# Fitting a minibinder to an MGS-like domain

A surface that mixes nonpolar side chains with charges and exposed backbone poses a chemical problem: a binder must displace water while making up for the hydrogen bonds that water supplied. Here that surface belongs to the MGS-like domain of the carbamoyl phosphate synthase large chain from Renibacterium salmoninarum.

Target sequence: NALPTEGKVFVSVANRDKRAVIMAVKLLADLGFEIVSTGGTADVLRRNGIQSSTVRKVAEGTSAEGEGTITDLIIAGEIDMVFNTPSGGEARGDGYEIRAAAISIGIPCITTVAEFNVAVLAIEAMRSFEWNVTSLQEHAEALLEAAANV

Starting minibinder, 70 residues in three helices: MEALKKLLENLDLAKEEVKKDYEKGEISESTYKFLSKFLDILKEMKEENFINKAKYLEKIKKEIEEFKKQ

Predicted structure:
């Protein structure tokens, strides 16, 4: 469950969180992470200039050609971190299967915008070979301010 | 006063959420400890209005080095 410093991050968040996560996801993308998402989240990211690949939702199952869902990618070790906020009605099951897969393979599974913002700041700090408090402070203030606007 | 108070409340909220994810097994103990300490440092930086930047550079660097050893 170590925080990654490179790789692929799955992002799929409730509608209420989609705007709040944009800056944090952009910071990850600027650090060189590949962003993997599902349809609605992918649309919001694209409209904000963030490139992401799209993956099949758990409910969509494996395609006829054998394309797996996000759960399949996680189990295959292709995802280094999961960011997934619940969309109300957690009885729908997708979030549970995603979280269970992440736990089973030992990658971090982050479930709130506030926690995601902190994780992204920590990853940025780990990536800097010359650490800069001013830049970290500016990013922290921007992310925490965006999260406060609920 | 109001803007600072709200930002500090968000740091506390983030720390609480990190603890909850650890308790659910969704992040490791080492990640939980690192993020929690990182949040403490960010809160101190904000409360001092970033006046003593060199102090916080060393604190954060030490925590990062410790986390990487795990």
């Amino acid at each position: 469950n170590a925080l990654p410093t490179e790789g692929k991050v799955f992002v799929s968040v409730a509608n209420r969180d989609k705007r709040a996560v944009i800056m944090a996801v952009k910071l990850l993308a600027d650090l060189g992470f590949e962003i993997v998402s599902t349809g609605g989240t992918a649309d919001v990211l694209r409209r904000n200039g963030i490139q992401s690949s799209t993956v099949r939702k758990v409910a969509e199952g494996t395609s006829a050609e054998g394309e797996g869902t996000i759960t399949d990618l996680i189990i295959a070790g292709e995802i280094d971190m999961v960011f997934n906020t619940p969309s109300g009605g957690e009885a729908r099951g997708d979030g549970y299967e995603i979280r269970a897969a992440a736990i089973s393979i030992g990658i971090p599974c982050i479930t709130t915008v506030a926690e995601f913002n902190v994780a992204v700041l920590a990853i940025e700090a780990m990536r800097s070979f010359e650490w800069n408090v001013t830049s970290l402070q500016e990013h922290a203030e921007a992310l925490l301010e965006a999260a406060a606007n609920v | 006063m109001e803007a600072l108070k709200k930002l500090l409340e968000n740091l506390d909220l983030a720390k609480e959420e990190v603890k909850k994810d650890y308790e659910k097994g969704e992040i490791s103990e080492s990640t939980y400890k690192f993020l929690s300490k990182f949040l403490d440092i960010l809160k101190e930086m904000k409360e001092e209005n970033f006046i003593n930047k060199a102090k916080y550079l060393e604190k954060i660097k030490k925590e990062i080095e410790e986390f990487k050893k795990q």

Every structure and binding outcome described here is computed rather than measured. Each candidate makes one change to the template, meaning the best binder so far, and only improvements are carried forward.

## Candidate 1

Q: Binder L39, in helix 2, rests against target V118. Does predicted binding rise after L39→F?

A: No, it falls. The candidate cannot be placed reliably on the target, so its contacts are unknown. A rigid ring may be too bulky for the space that leucine fills.

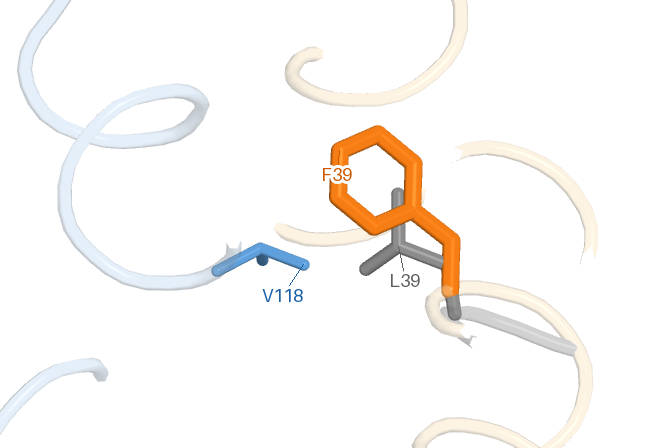
L39→F beside target V118, with the old side chain in gray, the new one in orange and the target in blue. These views use one predicted model apiece and draw its polar contacts as dashes; the description keeps to bonds found in a majority of the models.

## Candidate 2

Q: Binder K68, in helix 3, only grazes target M126. If we make K68→R, do we lose affinity?

A: No, predicted affinity is about the same, though the candidate's placement is uncertain. Exchanging long, positive side chains at a marginal contact plausibly matters little. The template keeps K68.

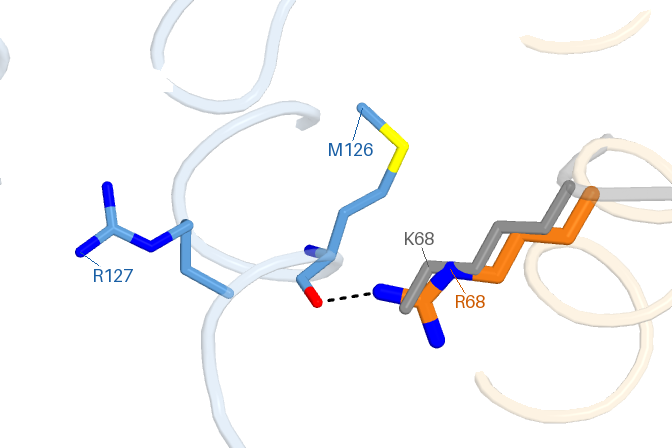
K68→R with target M126 and R127.

## Candidate 3

Q: Binder F38, in helix 2, lies against target L121, A122, A125 and L136. Might F38→I make this a weaker binder?

A: Yes, a weaker binder is predicted, with no dependable bound arrangement. Isoleucine is nonpolar too, but its shorter, branched shape probably cannot cover the patch as the ring does.

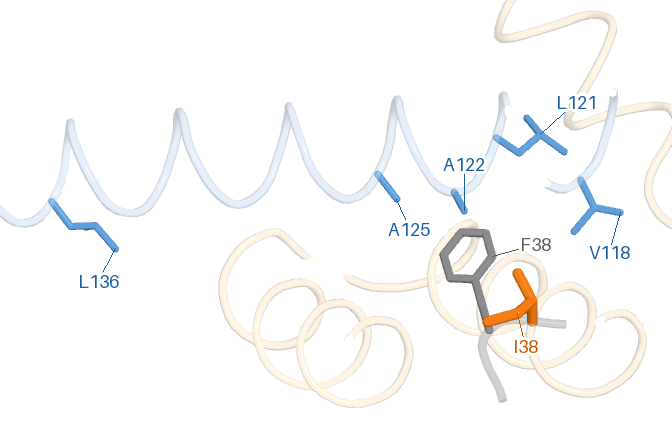
F38→I with target V118, L121, A122, A125 and L136.

## Candidate 4

Q: Binder T31, in helix 2, hydrogen-bonds to the backbone of target N1 and touches target L3. What consequence does T31→W have for binding?

A: Predicted binding becomes weaker. The new contacts are unresolved, but tryptophan removes the hydroxyl and probably crowds the start of the target chain.

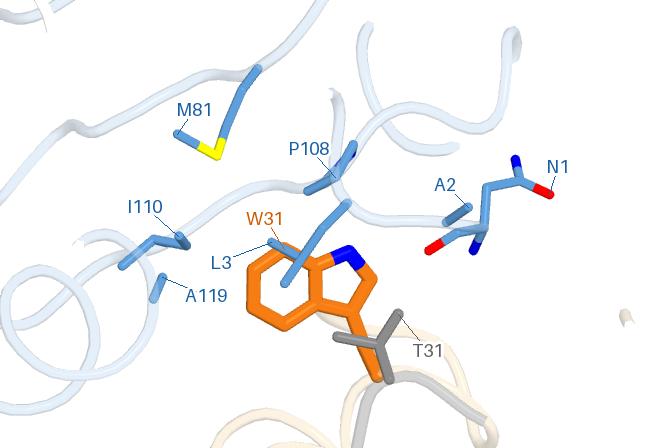
T31→W with target N1, A2, L3, P108 and I110.

## Candidate 5

Q: Binder F38 covers target L121, A122, A125 and L136 from helix 2. Does predicted binding rise after F38→P?

A: No, it falls, and no trustworthy complex emerges. Proline gives up the ring's broad surface and, lacking a backbone NH, may also distort the helix.

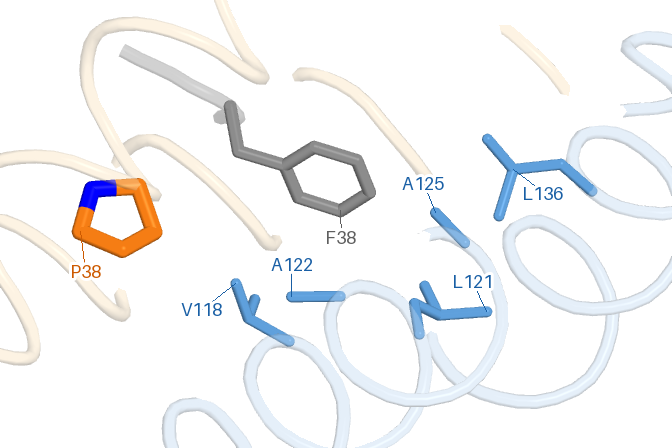
F38→P laid onto the template's pose, with target L121, A122, A125 and L136.

## Candidate 6

Q: Binder F67, in helix 3, contacts target A2, L3 and M126. If we make F67→Y, do we lose affinity?

A: No, we gain predicted affinity, and this becomes the template. Y67 still meets target A2 and M126 and now hydrogen-bonds to the backbone of target L3. The added hydroxyl likely satisfies a polar backbone group while the ring preserves nonpolar contact.

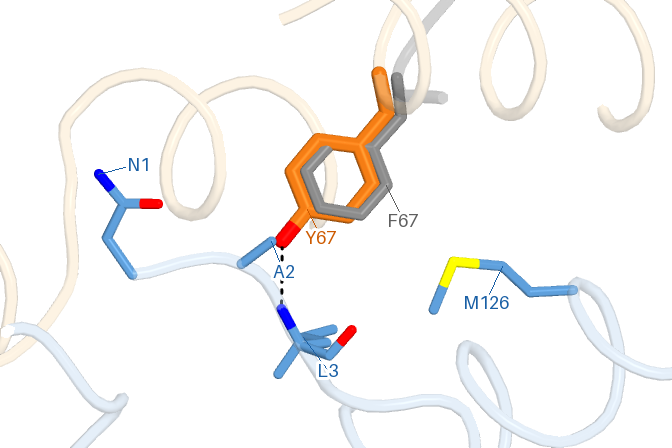
F67→Y with target N1, A2, L3 and M126.

## Candidate 7

Q: Binder E17, in helix 1, touches and hydrogen-bonds to target T112. Could you tell me whether E17→V weakens the binder?

A: Yes, it is predicted to be weaker. V17 touches target T112 and E115 without the hydrogen bond, and binder D21 loses its packing against target T111. This spot seems to prefer a side chain that can pair with threonine.

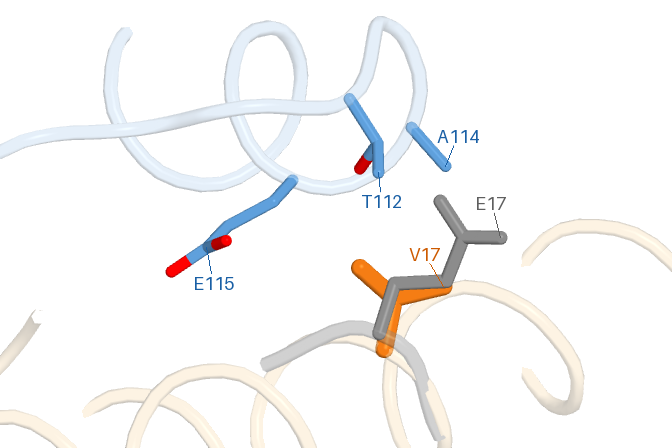
E17→V with target T112, A114 and E115.

## Candidate 8

Q: Binder D21, in helix 1, hydrogen-bonds to both the backbone and side chain of target T111, while lying against the like-charged target E115. What consequence does D21→Y have?

A: Predicted binding becomes far weaker, and the bound geometry is uncertain. Tyrosine removes the charge repulsion, but probably cannot reproduce the close hydrogen bonds of a compact carboxylate.

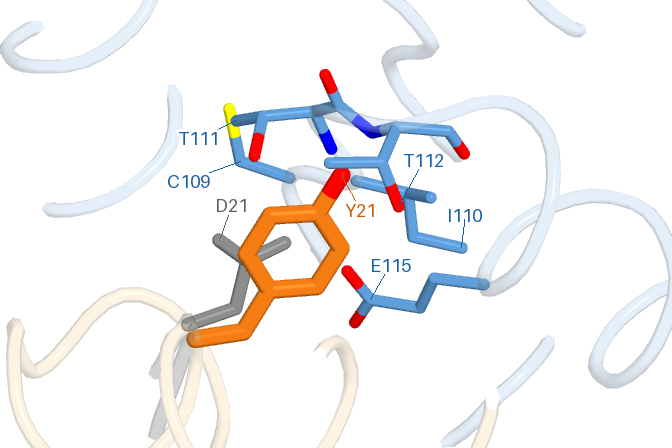
D21→Y laid onto the template's pose, with target T111, T112 and E115.

## Candidate 9

Q: Binder E26, in the loop after helix 1, forms a salt bridge with target R99, touches target I103 and C109, and shares a backbone hydrogen bond with C109. Does predicted binding rise after E26→N?

A: Yes, it rises, and N26 joins Y67 in the template. It keeps the backbone bond and packing with target C109 but gives up R99 and I103. The contacts do not explain the gain, though a neutral amide may cost less to remove from water.

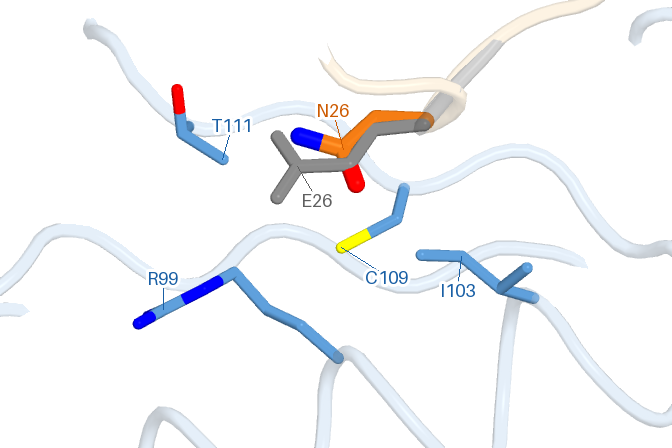
E26→N with target R99, I103, C109 and T111.

## Candidate 10

Q: Binder D21 still hydrogen-bonds to target T111, close to target E115. If we make D21→K, do we lose affinity?

A: Yes, predicted affinity falls sharply, leaving no reliable placement. A positive charge looks attractive beside E115, but lysine is long and its charged amine cannot accept hydrogen bonds, so the pairing with T111 is probably lost.

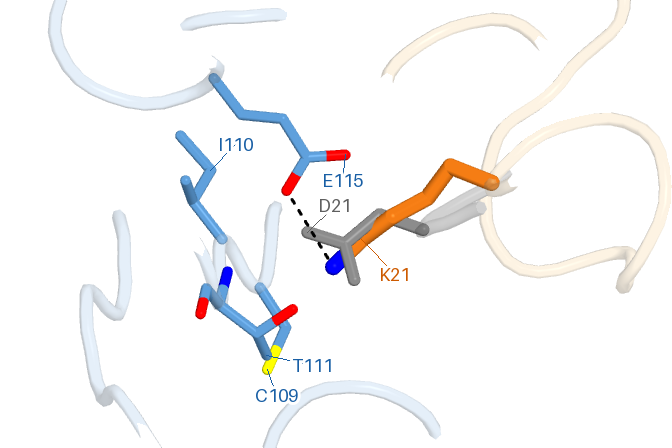
D21→K with target C109, I110, T111 and E115.

## Candidate 11

Q: Binder N10, in helix 1, makes only glancing contact with target L144 in this template. Might N10→M make this a weaker binder?

A: Yes, the prediction is a weaker binder. M10 reaches target L144, A147 and A148, while binder M45 loses contact with target L136. The added local packing may come at the expense of fit elsewhere.

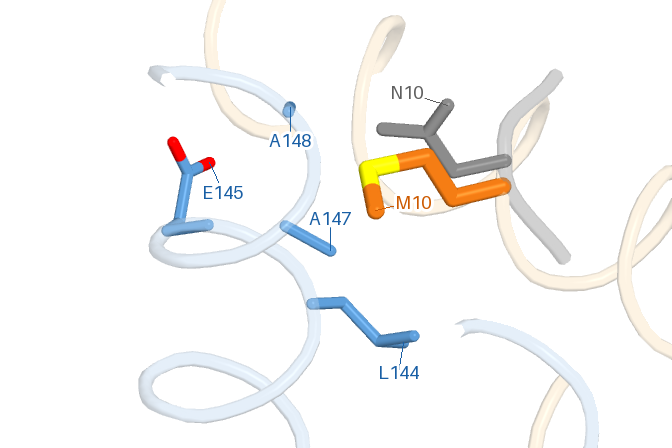
N10→M with target L144, E145, A147 and A148.

## Candidate 12

Q: Binder L57, in helix 3, leans on target W131. What does L57→F do to binding?

A: Essentially nothing in the prediction, so L57 stays. F57 meets target V133 instead, apparently trading one nonpolar contact for another of similar worth.

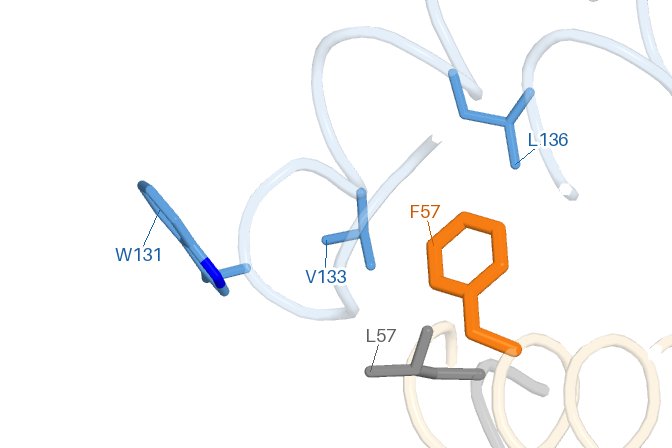
L57→F with target W131, V133 and L136.

## Candidate 13

Q: Binder A3, early in helix 1, has no consistent contact with the target. Does predicted binding rise after A3→L?

A: Yes, it rises greatly, and this becomes the template. Binder L3 nestles against target A24, N117 and L121, and the binder shifts its position. Binder E2 now meets target M23, and binder L4 meets target L121 and L143. Meanwhile, binder L42 and M45 leave target L136, and M45 also leaves target V133. Leucine probably anchors the helix on a largely nonpolar patch beyond alanine's reach.

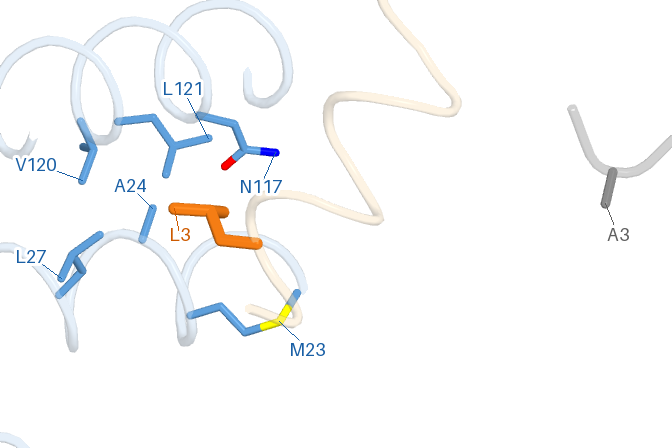
A3→L with target M23, A24, N117 and L121, the old binder laid onto the new pose.

## Candidate 14

Q: In the shifted template, binder D21 retains its hydrogen bonds to target T111 beside target E115. If we make D21→K here, do we lose affinity?

A: Yes, computed affinity falls steeply, and the candidate has no well-defined position. The shift seems to leave the need for a short hydrogen-bond acceptor intact.

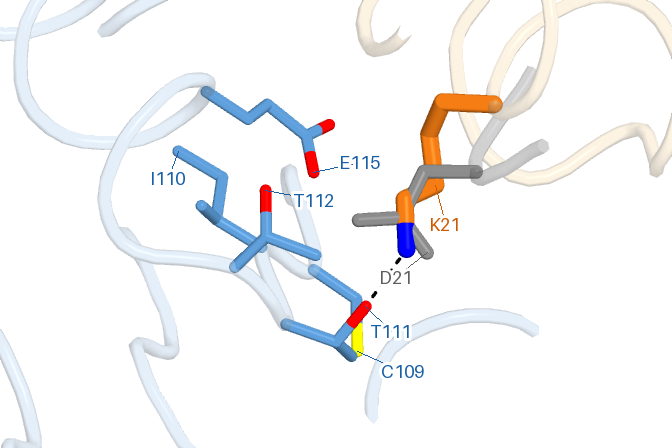
D21→K with target I110, T111, T112 and E115.

## Candidate 15

Q: With binder D21 making those same contacts to target T111 and E115, could you tell me whether D21→Y weakens the binder?

A: Yes, it is predicted to be far weaker, and its contacts cannot be assigned. Both a neutral ring and a positive chain fare badly here, suggesting that aspartate's size and hydrogen bonds outweigh the nearby repulsion.

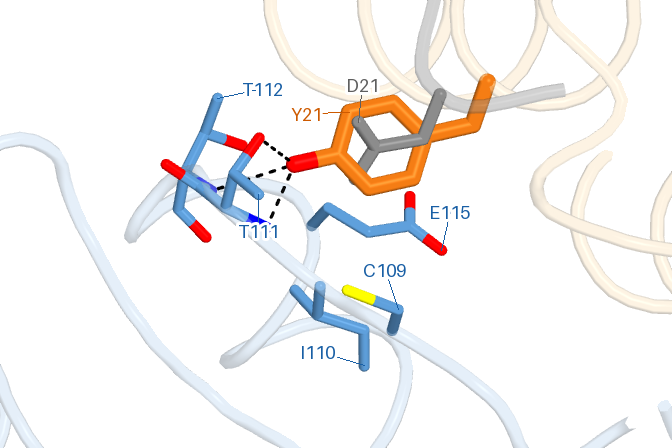
D21→Y with target I110, T111, T112 and E115.

## Candidate 16

Q: Binder K5, in helix 1, just brushes target V150. What consequence does K5→T have for binding?

A: None of note is predicted, so K5 stays. T5 touches target L143, binder M1 and L4 engage target H139, and binder F38 reaches target W131. In exchange, binder L4, S28 and F50 lose target L143, N1 and A147, respectively. The gains and losses appear to cancel.

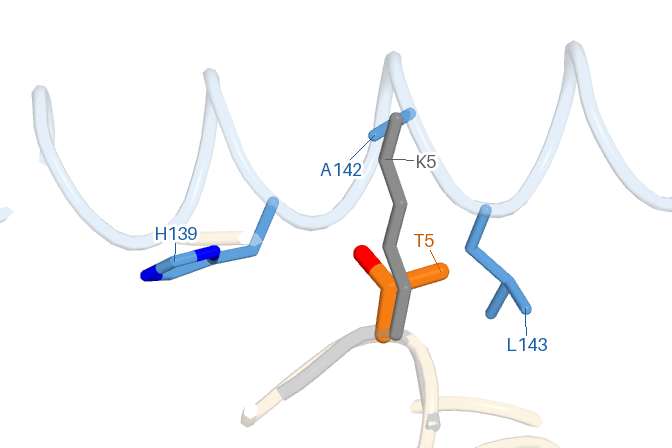
K5→T with target H139, A142 and L143, the old binder laid onto the new pose.

## Candidate 17

Q: Binder F38 now sits against target V118, L121, A122 and A125. Does predicted binding rise after F38→W?

A: No, it falls a long way. W38 keeps all those partners except A125. In helix 3, binder K61 and I64 lose target F129, and binder K68 loses its packing with target E130. New contacts form elsewhere, with target M126, L143 and A146, but evidently do not compensate. The larger ring may push helix 3 out of place. Together with the isoleucine and proline results, this suggests a space suited to phenylalanine's shape.

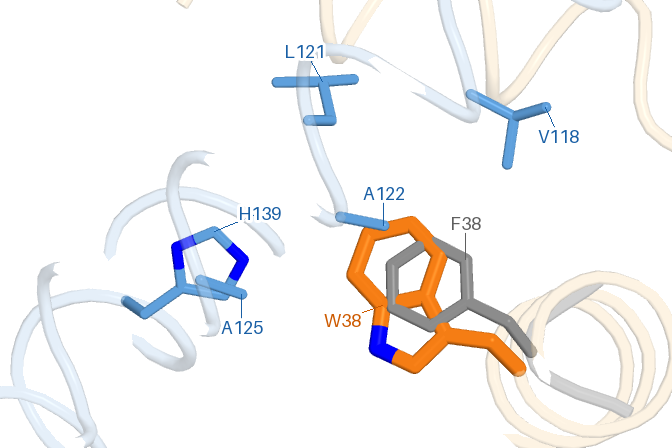
F38→W with target V118, L121, A122, A125 and H139.

## Candidate 18

Q: Binder L57 now contacts target L136 and A140. If we make L57→F in this setting, do we lose affinity?

A: No, modelled affinity is roughly kept, and the template stays as it is. F57 touches only target A140, binder E17 loses its hydrogen bond to target T112, and binder F50 leaves target L143. The contacts do not explain why these losses cost so little.

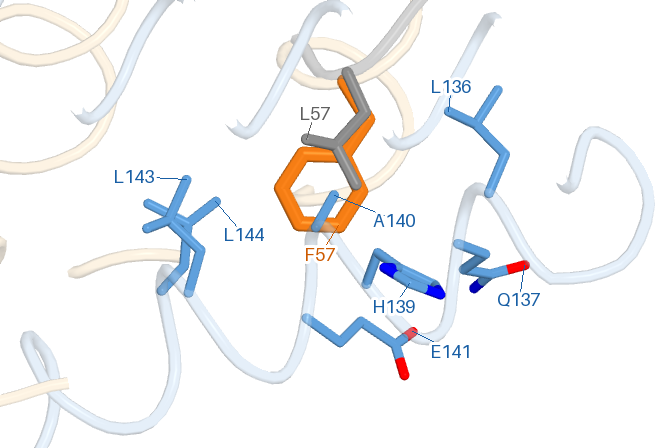
L57→F with target L136, A140 and L143.

## Candidate 19

Q: Binder V18, in helix 1, rests against target E115. Might V18→H make this a weaker binder?

A: Yes, weaker binding is expected. H18 still touches target E115, and binder K68 gains a hydrogen bond to the backbone of target M126, but binder F38 loses target V118. The larger, more polar ring may disturb the neighboring nonpolar packing.

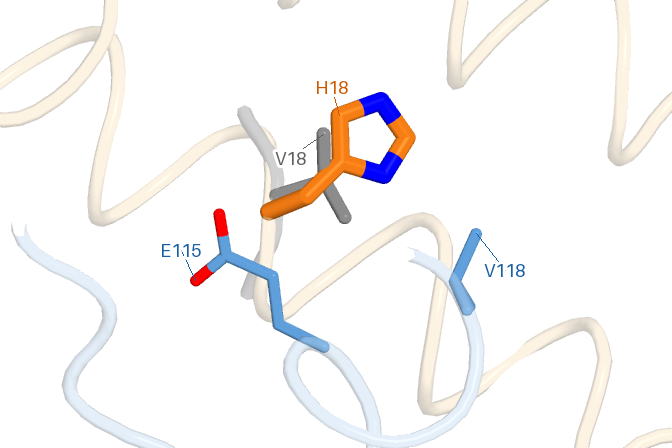
V18→H with target E115 and V118.

## What this target wants from a binder

The best design is candidate 13, which carries A3→L/E26→N/F67→Y. It is predicted to bind far better than the start, and its interface is modelled with confidence.

Final sequence: MELLKKLLENLDLAKEEVKKDYEKGNISESTYKFLSKFLDILKEMKEENFINKAKYLEKIKKEIEEYKKQ

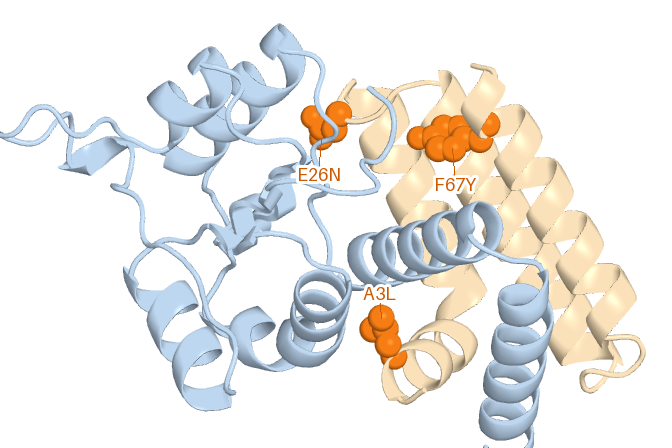
The final complex, with the target in pale blue, the binder in pale orange and the side chains from A3→L/E26→N/F67→Y as orange spheres.

The predictions favor well-fitted nonpolar side chains against the target's helices: leucine at binder position 3, beside target A24 and L121, and phenylalanine at 38, over the patch from target V118 to A125. Leucine at binder position 39 and valine at 18 are each preferred to the ring tried there.

Along the target's loops, they favor hydrogen-bonding partners. Binder D21 at target T111 is especially sensitive to replacement. Binder E17 pairs with target T112, while binder T31 and Y67 engage the backbone at the start of the target chain. At binder position 26, asparagine is preferred to glutamate, even without the salt bridge.

The predictions argue against extra bulk at binder positions 18, 31, 38 and 39, against isoleucine or proline at 38, and against trading D21 for lysine or tyrosine to relieve its charge repulsion. Methionine at 10 and valine at 17 are also disfavored, although each touches more of the target. Binder positions 5, 57 and 68 tolerate the changes tried, with no predicted benefit.